# Nanobody designs against a Pseudoalteromonas aspartyl/asparaginyl/proline hydroxylase domain-containing protein

Target sequence: MCYFDGKIRQLTTVPDSIFEPLYKKVQLSSTKWDSINSAKPNNFQCFHSTEHIVFQFPKNLDNHLESYYTHQWENWKMTIQPLIDHVIKVYNYHNGRTARIMLAKLLPHSHIDLHIDQHVSADIPHKIHIPIITNKEVLFIEEDKGFHLSPKIAYEVNNKIMHGVINKSDQARIHLIFDFFDSP

Starting nanobody, numbered sequentially along the chain: QVQLVESGGGLVQAGGSLRLSCAASGSIFRIYDMGWYRQAPGKQRELVAVIDTDGETYYADSVEGRSTISSDNAKNTVYLQLSSLKPEDTAVYYCNAEKAILRSGDADFHYWGQGTQVTVSS

The predicted pose of the binder on its target:
């Protein structure tokens, strides 16, 4: 078994020297998020609760073994790759690879409904969260329990059971999320 | 459902030039960043060039100074001009459409064409 059967597992802490460059870059990116929004029809809050900047994505959602890096990755890899390299050491895999890398924003007063991830590319990899910007009014829900995930800590979350997220705060929550597996 | 169709590939001698075209089935350039990727046998698919929704262009280091990406919004077509071609540029070239921001409720992050072969002989 290459994944745990619990709800949420703390993996490791992230040193400030690795965390702070990404934190600062995320804070500076807020105008880019706003600029992209103006290119679409009027956003009503009832139409979406999350926004993602995608750096790596499966070519086909049925196959976690084949992915590609988006053009956004070139701008962000110098700040993101060190965090990934630090965190994945806890797995001690011979041929560890990522299948998906993204920044995920959950809007203020928003939620992600309880669900189980359905596609193959989400089933096999470990799903890892590193909170970048968050607060105590943000709860990650696994079945019937809520957890607050703290900044500068990497967590493995179980996306194979019913899970969701609630943000009751006036602030957006931003996590770095990546999917990680041992390649055959 | 968006369809992307590449054309303009073929056999060319080293030092030559090619212009690849990608016709999109709809008016999508305000929503999607348009790009070209390539994949040689046994290698990962890699970025070549992108033109974003604001018209800003980005190039991989391997083609910087030897490539130009452009769009014709009236024709829903994106072009990649390659010059000073080398044998290592031999690959299948894919047109791609990607969202800069993926939102909840969005059905698709990306679309891919079927690819066009470029072969550079020495």
């Amino acid at each position: 078994m290459c994944y745990f059967d619990g709800k949420i597992r703390q993996l490791t802490t992230v040193p400030d020297s690795i965390f702070e460059p990404l934190y600062k870059k995320v804070q500076l990116s807020s105008t880019k998020w706003d600029s992209i929004n103006s290119a679409k029809p009027n956003n009503f809050q009832c139409f979406h609760s999350t926004e993602h900047i995608v750096f790596q994505f499966p070519k086909n959602l049925d196959n976690h073994l084949e992915s590609y890096y988006t053009h956004q990755w070139e701008n962000w890899k110098m700040t993101i790759q060190p965090l990934i390299d630090h965190v994945i050491k806890v797995y001690n895999y011979h041929n560890g690879r990522t299948a998906r890398i993204m920044l995920a924003k959950l809007l203020p007063h928003s939620h992600i409904d309880l669900h189980i991830d359905q596609h193959v590319s989400a089933d096999i990899p470990h799903k890892i969260h590193i909170p970048i910007i968050t607060n105590k009014e943000v709860l990650f829900i696994e079945e019937d329990k809520g957890f607050h995930l703290s900044p500068k800590i990497a967590y493995e979350v179980n996306n194979k059971i019913m899970h969701g997220v609630i943000n009751k705060s006036d602030q957006a929550r931003i996590h770095l999320i990546f999917d990680f597996f041992d390649s055959p | 459902q968006v369809q992307l169709v590449e054309s303009g590939g073929g056999l060319v001698q080293a030092g030559g030039s090619l212009r690849l075209s990608c016709a999109a089935s709809g008016s999508i350039f305000r929503i999607y960043d348009m790009g070209w990727y390539r994949q040689a046998p046994g290698k990962q698919r890699e970025l070549v060039a992108v033109i974003d929704t604001d018209g800003e262009t980005y190039y991989a280091d391997s083609v910087e100074g030897r490539s130009t990406i452009s769009s014709d919004n009236a024709k829903n077509t994106v072009y990649l001009q390659l010059s000073s071609l080398k044998p290592e540029d031999t690959a299948v070239y894919y047109c791609n459409a990607e969202k800069a921001i993926l939102r909840s409720g969005d059905a698709d992050f990306h679309y891919w064409g079927q690819g066009t072969q470029v072969t550079v002989s020495s």

Nothing was measured in the lab, so every structure and outcome here is a computed prediction.

## CDR3 and the target strand around Glu51

Carrying A100T and R103L, design 1 was predicted to attach far less firmly than the starting nanobody, the current lead. In CDR3, Arg103 had formed a salt bridge with target Glu51 and a hydrogen bond to target Asn37. Leucine still lay against Glu51, but its hydrocarbon side chain could make neither bond, a likely cost. Position 100 only grazed the target with either residue.

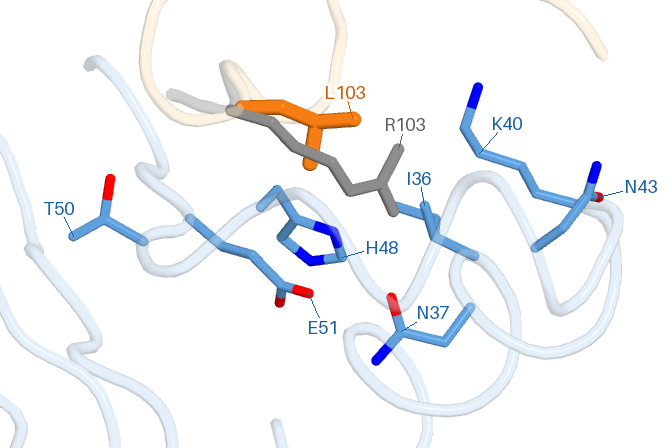
R103L beside target Asn37, Lys40, His48 and Glu51, with the old side chain gray, the new one orange and target residues blue. Dashes in these pictures mark polar contacts in a single prediction; only those that persist from model to model count as bonds in the text.

Introducing D33N, R103Y and S104R in design 2 gave much looser predicted binding. No reliable pose emerged, so only the old contacts offered clues. Asp33 in CDR1 had hydrogen-bonded to target His71, Arg103 had paired with target Glu51, and Ser104 had bonded to the backbone of target Ser49 and Thr50. All three polar contacts were disturbed at once.

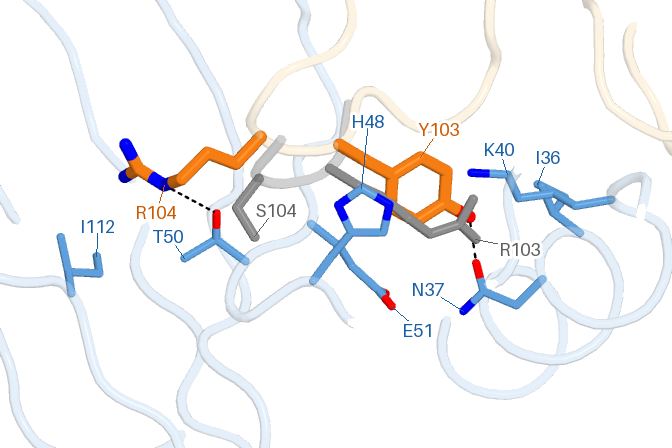
R103Y and S104R near target His48, Thr50 and Glu51.

Design 3 combined I101F and S104G, and the computed verdict was detrimental. Ile101 had nestled against target Trp33, Ile36, Glu51 and Ile53, whereas the flat phenylalanine ring reached only Trp33 and Ile53. Gly104 kept the backbone pairing with target Thr50 but had no hydroxyl for serine's other bonds. A new salt bridge from binder Asp106 to target Arg100 apparently did not compensate.

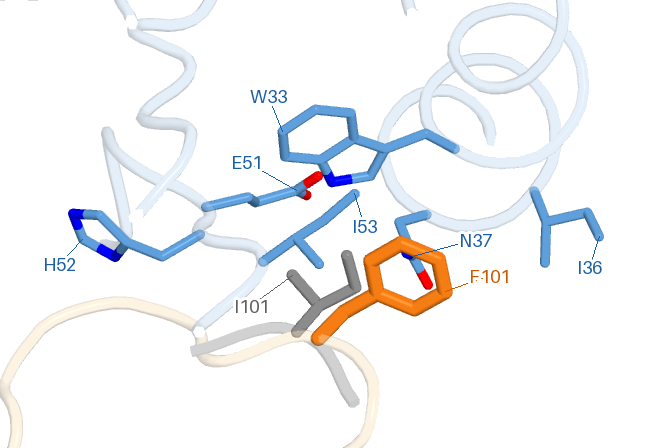
I101F among target Trp33, Ile36, Glu51 and Ile53.

## The Tyr68–Gln72 patch and neighbouring CDR3 contacts

With R30S, A107I and H110V, design 4 was expected to attach more firmly, and it became the current lead. Positions 30 and 107 had no stable target contact before or after. In CDR3, His110 had touched target Phe57 and Lys59 and hydrogen-bonded to Tyr68, which valine merely brushed. Target His71 lost its bond to binder Asp33 but gained one to Asn96, plus contact with Tyr37. These exchanges did not clearly explain the gain.

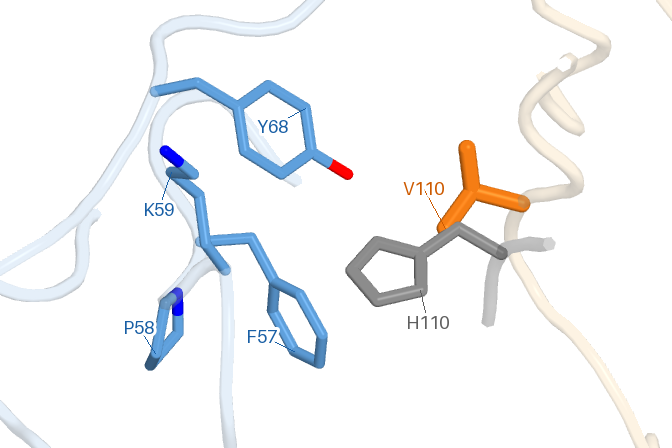
H110V near target Phe57, Lys59 and Tyr68.

Adding D52N, R103H and F109I in design 5 led to much looser modelled binding, without a trustworthy pose. Asp52 in CDR2 had made no lasting contact, so the CDR3 mutations were the likelier causes. Histidine is shorter than arginine and mostly neutral, a poor partner for target Glu51. Isoleucine lacks the broad ring that Phe109 had laid against target Val54, Phe57 and Thr70.

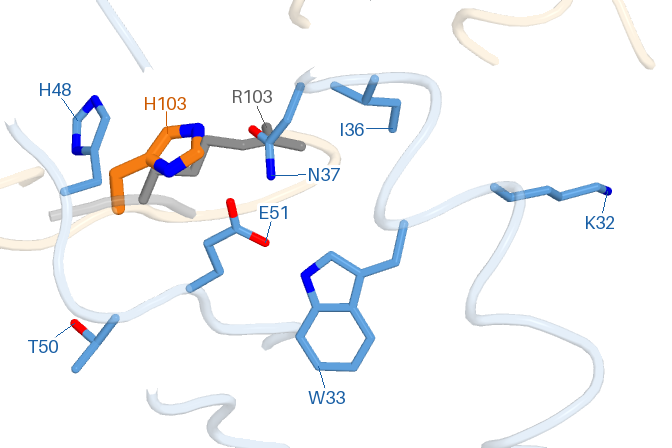
R103H near target Ile36, His48 and Glu51.

For design 6, with D33E and L102Y, the computed verdict was beneficial, and it became the current lead. Asp33 had only skimmed target His71 and Gln72, while glutamate, one carbon longer, reached Gln72 with a hydrogen bond. Tyr102 preserved leucine's backbone pairing with target His52, and binder Ser104 gained another bond to target Thr50. The added polar contacts may have helped, though neither mutation was tested alone.

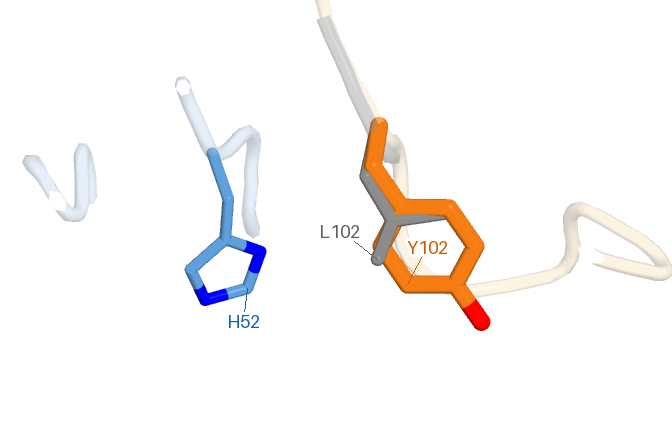
L102Y beside target His52.

Bearing E33L and E98Y, design 7 was predicted to hold far less firmly and had no dependable pose. Glu33 had bonded to target Gln72, and Glu98 in CDR3 had rested on target Thr70 and His71 while bonding to the His71 backbone. Trading both carboxylates for a hydrocarbon chain and a bulky ring probably suited this polar loop badly.

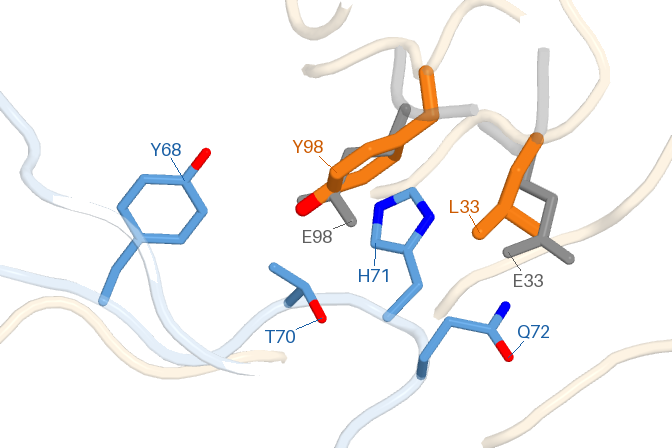
E98Y and E33L laid onto the earlier design's pose, near target Tyr68, Thr70, His71 and Gln72.

## The CDR3 tip along His48–His52

When N96Y, R103N and S104Y were introduced in design 8, predicted binding was much looser, and the binder could not be placed reliably. Asn96 had bonded to target His71, Arg103 to Glu51, and Ser104 to Ser49 and Thr50. Asparagine cannot form a salt bridge, and tyrosine at 104 would hold its hydroxyl far from where serine's had been.

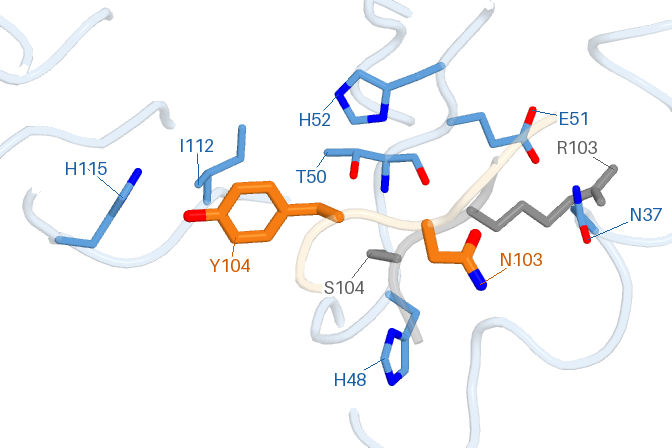
S104Y and R103N near target His48, Thr50, Glu51 and His52.

Design 9 paired R103K with S104F, and the computed verdict was detrimental. Lysine kept the positive charge and touched target Glu51, yet lost the salt bridge and the contacts with target Ile36 and His48. This suggested that arginine's reach and flat guanidinium group mattered as well as its charge. Phe104 leaned on His48 and retained the backbone pairing with target Thr50, but gave up serine's hydroxyl bonds.

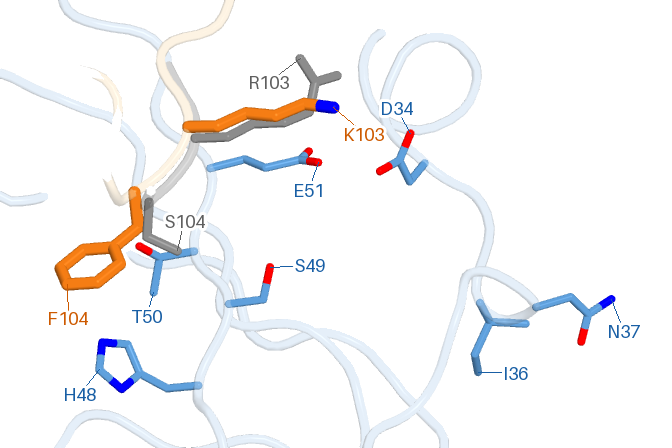
R103K and S104F near target Ile36, His48, Ser49, Thr50 and Glu51.

Carrying Y102P and S104L, design 10 was expected to attach far less firmly. Pro102 kept a backbone bond to target His52, and Leu104 kept backbone bonds to target Thr50 while touching both residues. The extra nonpolar contact may have been a poor exchange for serine's hydroxyl. Proline could also have strained the loop, since its ring restricts the backbone.

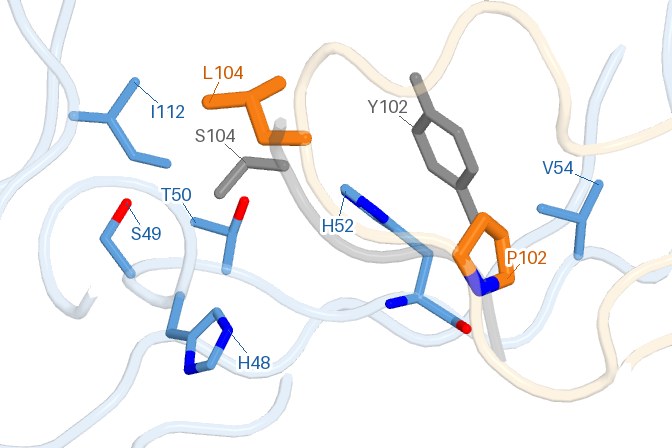
S104L and Y102P along target Ser49, Thr50, His52 and Val54.

## The nonpolar patches and the Thr70–His71 loop

Introducing I101W and F109V in design 11 produced much looser modelled binding. Tryptophan still met target Trp33 and Ile36, exchanging Glu51 for Ile53. The small Val109 lost all of phenylalanine's contacts with target Val54, Phe57 and Thr70, plausibly leaving that patch uncovered. Binder Ser104 also lost bonds to the backbone of target Ser49 and Thr50, despite small gains elsewhere.

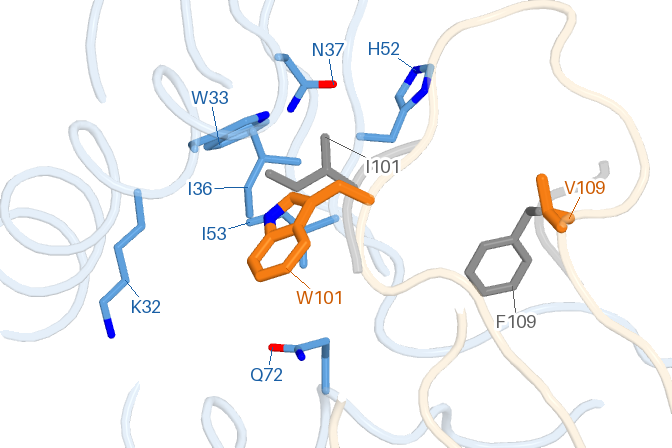
I101W and F109V, with target Trp33, Ile36, His52 and Ile53.

The computed verdict on G35N and E98D, in design 12, was strongly detrimental. No credible pose was found. Gly35 in CDR1 had sat just within reach of target His71, so a side chain there may have crowded it. Aspartate preserved the charge of Glu98 but may have been too short to bond to the His71 backbone.

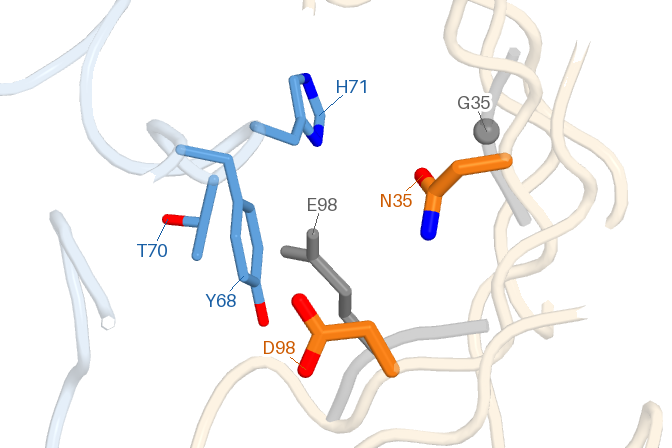
E98D and G35N near target Tyr68, Thr70 and His71.

With I101F and F109Y, design 13 was predicted to attach far less firmly. Phe101 touched target Lys32, Trp33, Ile36 and Ile53, but Tyr109 retained only target Phe57, losing Val54 and Thr70. Its hydroxyl may have fitted that largely nonpolar patch poorly. As in design 11, binder Ser104 lost bonds to the target backbone, hinting that a ring at 101 or a change at 109 displaced the loop.

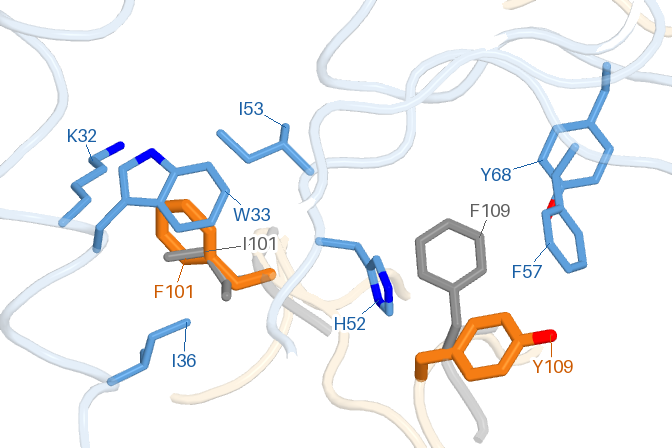
I101F and F109Y with target Trp33, Ile36, Ile53 and Phe57.

Bringing E98V and S104L into design 14 gave much looser predicted binding and no reliable pose. Both mutations replaced a hydrogen-bonding side chain with hydrocarbon. That presumably left backbone groups without partners at two sites: target His71 opposite position 98, and target Ser49 and Thr50 opposite position 104.

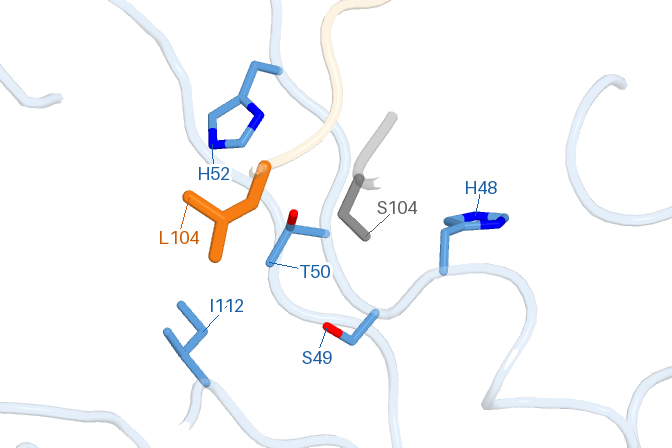
S104L laid onto the earlier design's pose, near target His48, Ser49, Thr50 and His52.

## The surface around Tyr68 and His71

Design 15 carried G35K and E98S, and the computed verdict was strongly detrimental, with the pose unresolved. Serine is polar but probably too short to span the gap that Glu98 had bridged to target Thr70 and His71. Lysine meanwhile put a long, charged side chain where glycine had left room beside His71.

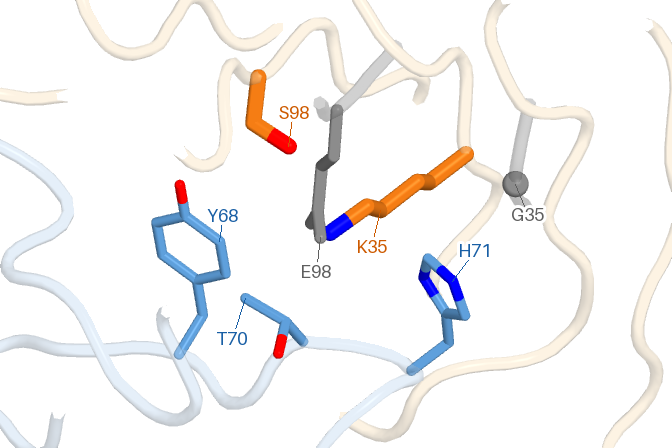
E98S and G35K near target Tyr68, Thr70 and His71.

Carrying G35L, A100Q and Y102I, design 16 was expected to hold far less firmly, and its placement was uncertain. Ala100 had lightly touched target His52, Ile53 and Gln72, and Tyr102 had paired with His52 through its backbone. Leucine at 35 may have crowded target His71, in keeping with the other replacements of Gly35, although each came with further mutations.

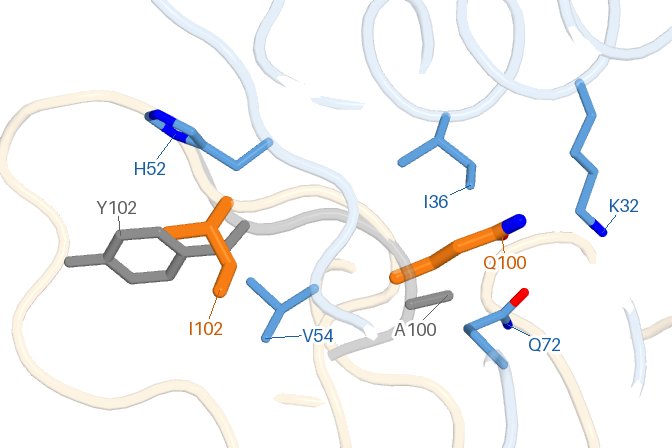
A100Q and Y102I near target Ile36, His52, Val54 and Gln72.

Introducing E33D and N96L in design 17 gave tighter predicted binding, making it the current lead. Restoring Asp33 gave up the bond to target Gln72. Leu96, at the base of CDR3, exchanged asparagine's bond to target His71 for contact with the Tyr68 ring, a natural partner for leucine. The pose shifted: binder Glu98 now bonded to Tyr68 instead of His71, Tyr58 replaced Tyr37 against His71, and Arg45 met target Lys59. Better packing around Tyr68 may have outweighed the lost bonds.

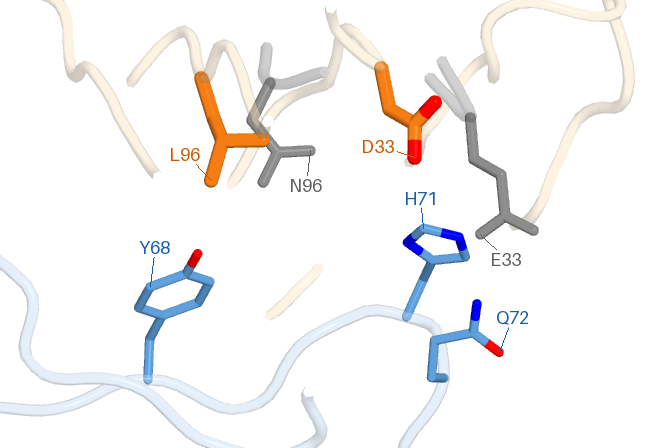
E33D and N96L near target Tyr68, His71 and Gln72.

## The whole interface

Design 17 was the best overall, with a confidently modelled interface and far stronger predicted binding than the start. It retained R30S, N96L, L102Y, A107I and H110V.

Final sequence: QVQLVESGGGLVQAGGSLRLSCAASGSIFSIYDMGWYRQAPGKQRELVAVIDTDGETYYADSVEGRSTISSDNAKNTVYLQLSSLKPEDTAVYYCLAEKAIYRSGDIDFVYWGQGTQVTVSS

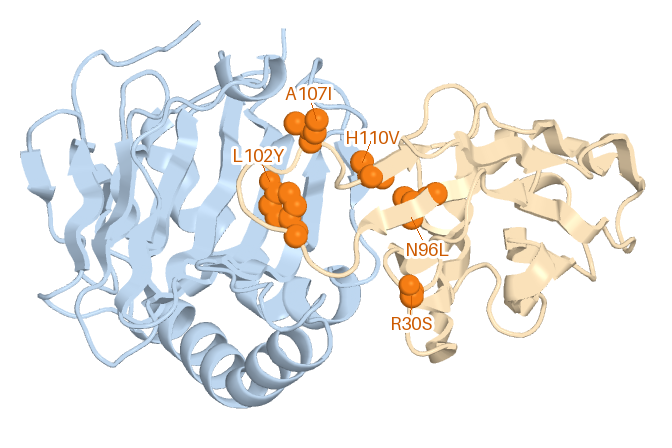
The whole final complex, with the target pale blue, the binder pale orange and side chains that differ from the start as orange spheres.

The predictions favored nonpolar and aromatic side chains around target Tyr68, supplied by binder Tyr37, Leu96, Val110 and Trp112, with Glu98 providing a hydrogen bond. Target His71 rested against binder Leu47, Val50 and Tyr58. Binder Tyr102 and Phe109 covered target Val54 and Phe57, with Tyr102 also bonding to target His52 through its backbone, while Ile107 reached target Leu61 and His119.

At the CDR3 tip, the predictions favored branched Ile101, long, positive Arg103 and small, hydroxyl-bearing Ser104. That preference rested on the earlier poses, since of their contacts only Arg103 against target His48 remained evident in the final model.

The predictions argued against rings at binder position 101, any tested side chain in place of Gly35, and replacing Glu98, Arg103, Ser104 or Phe109, even with close chemical relatives. Because mutations always came in groups, these preferences are inferences from recurring patterns.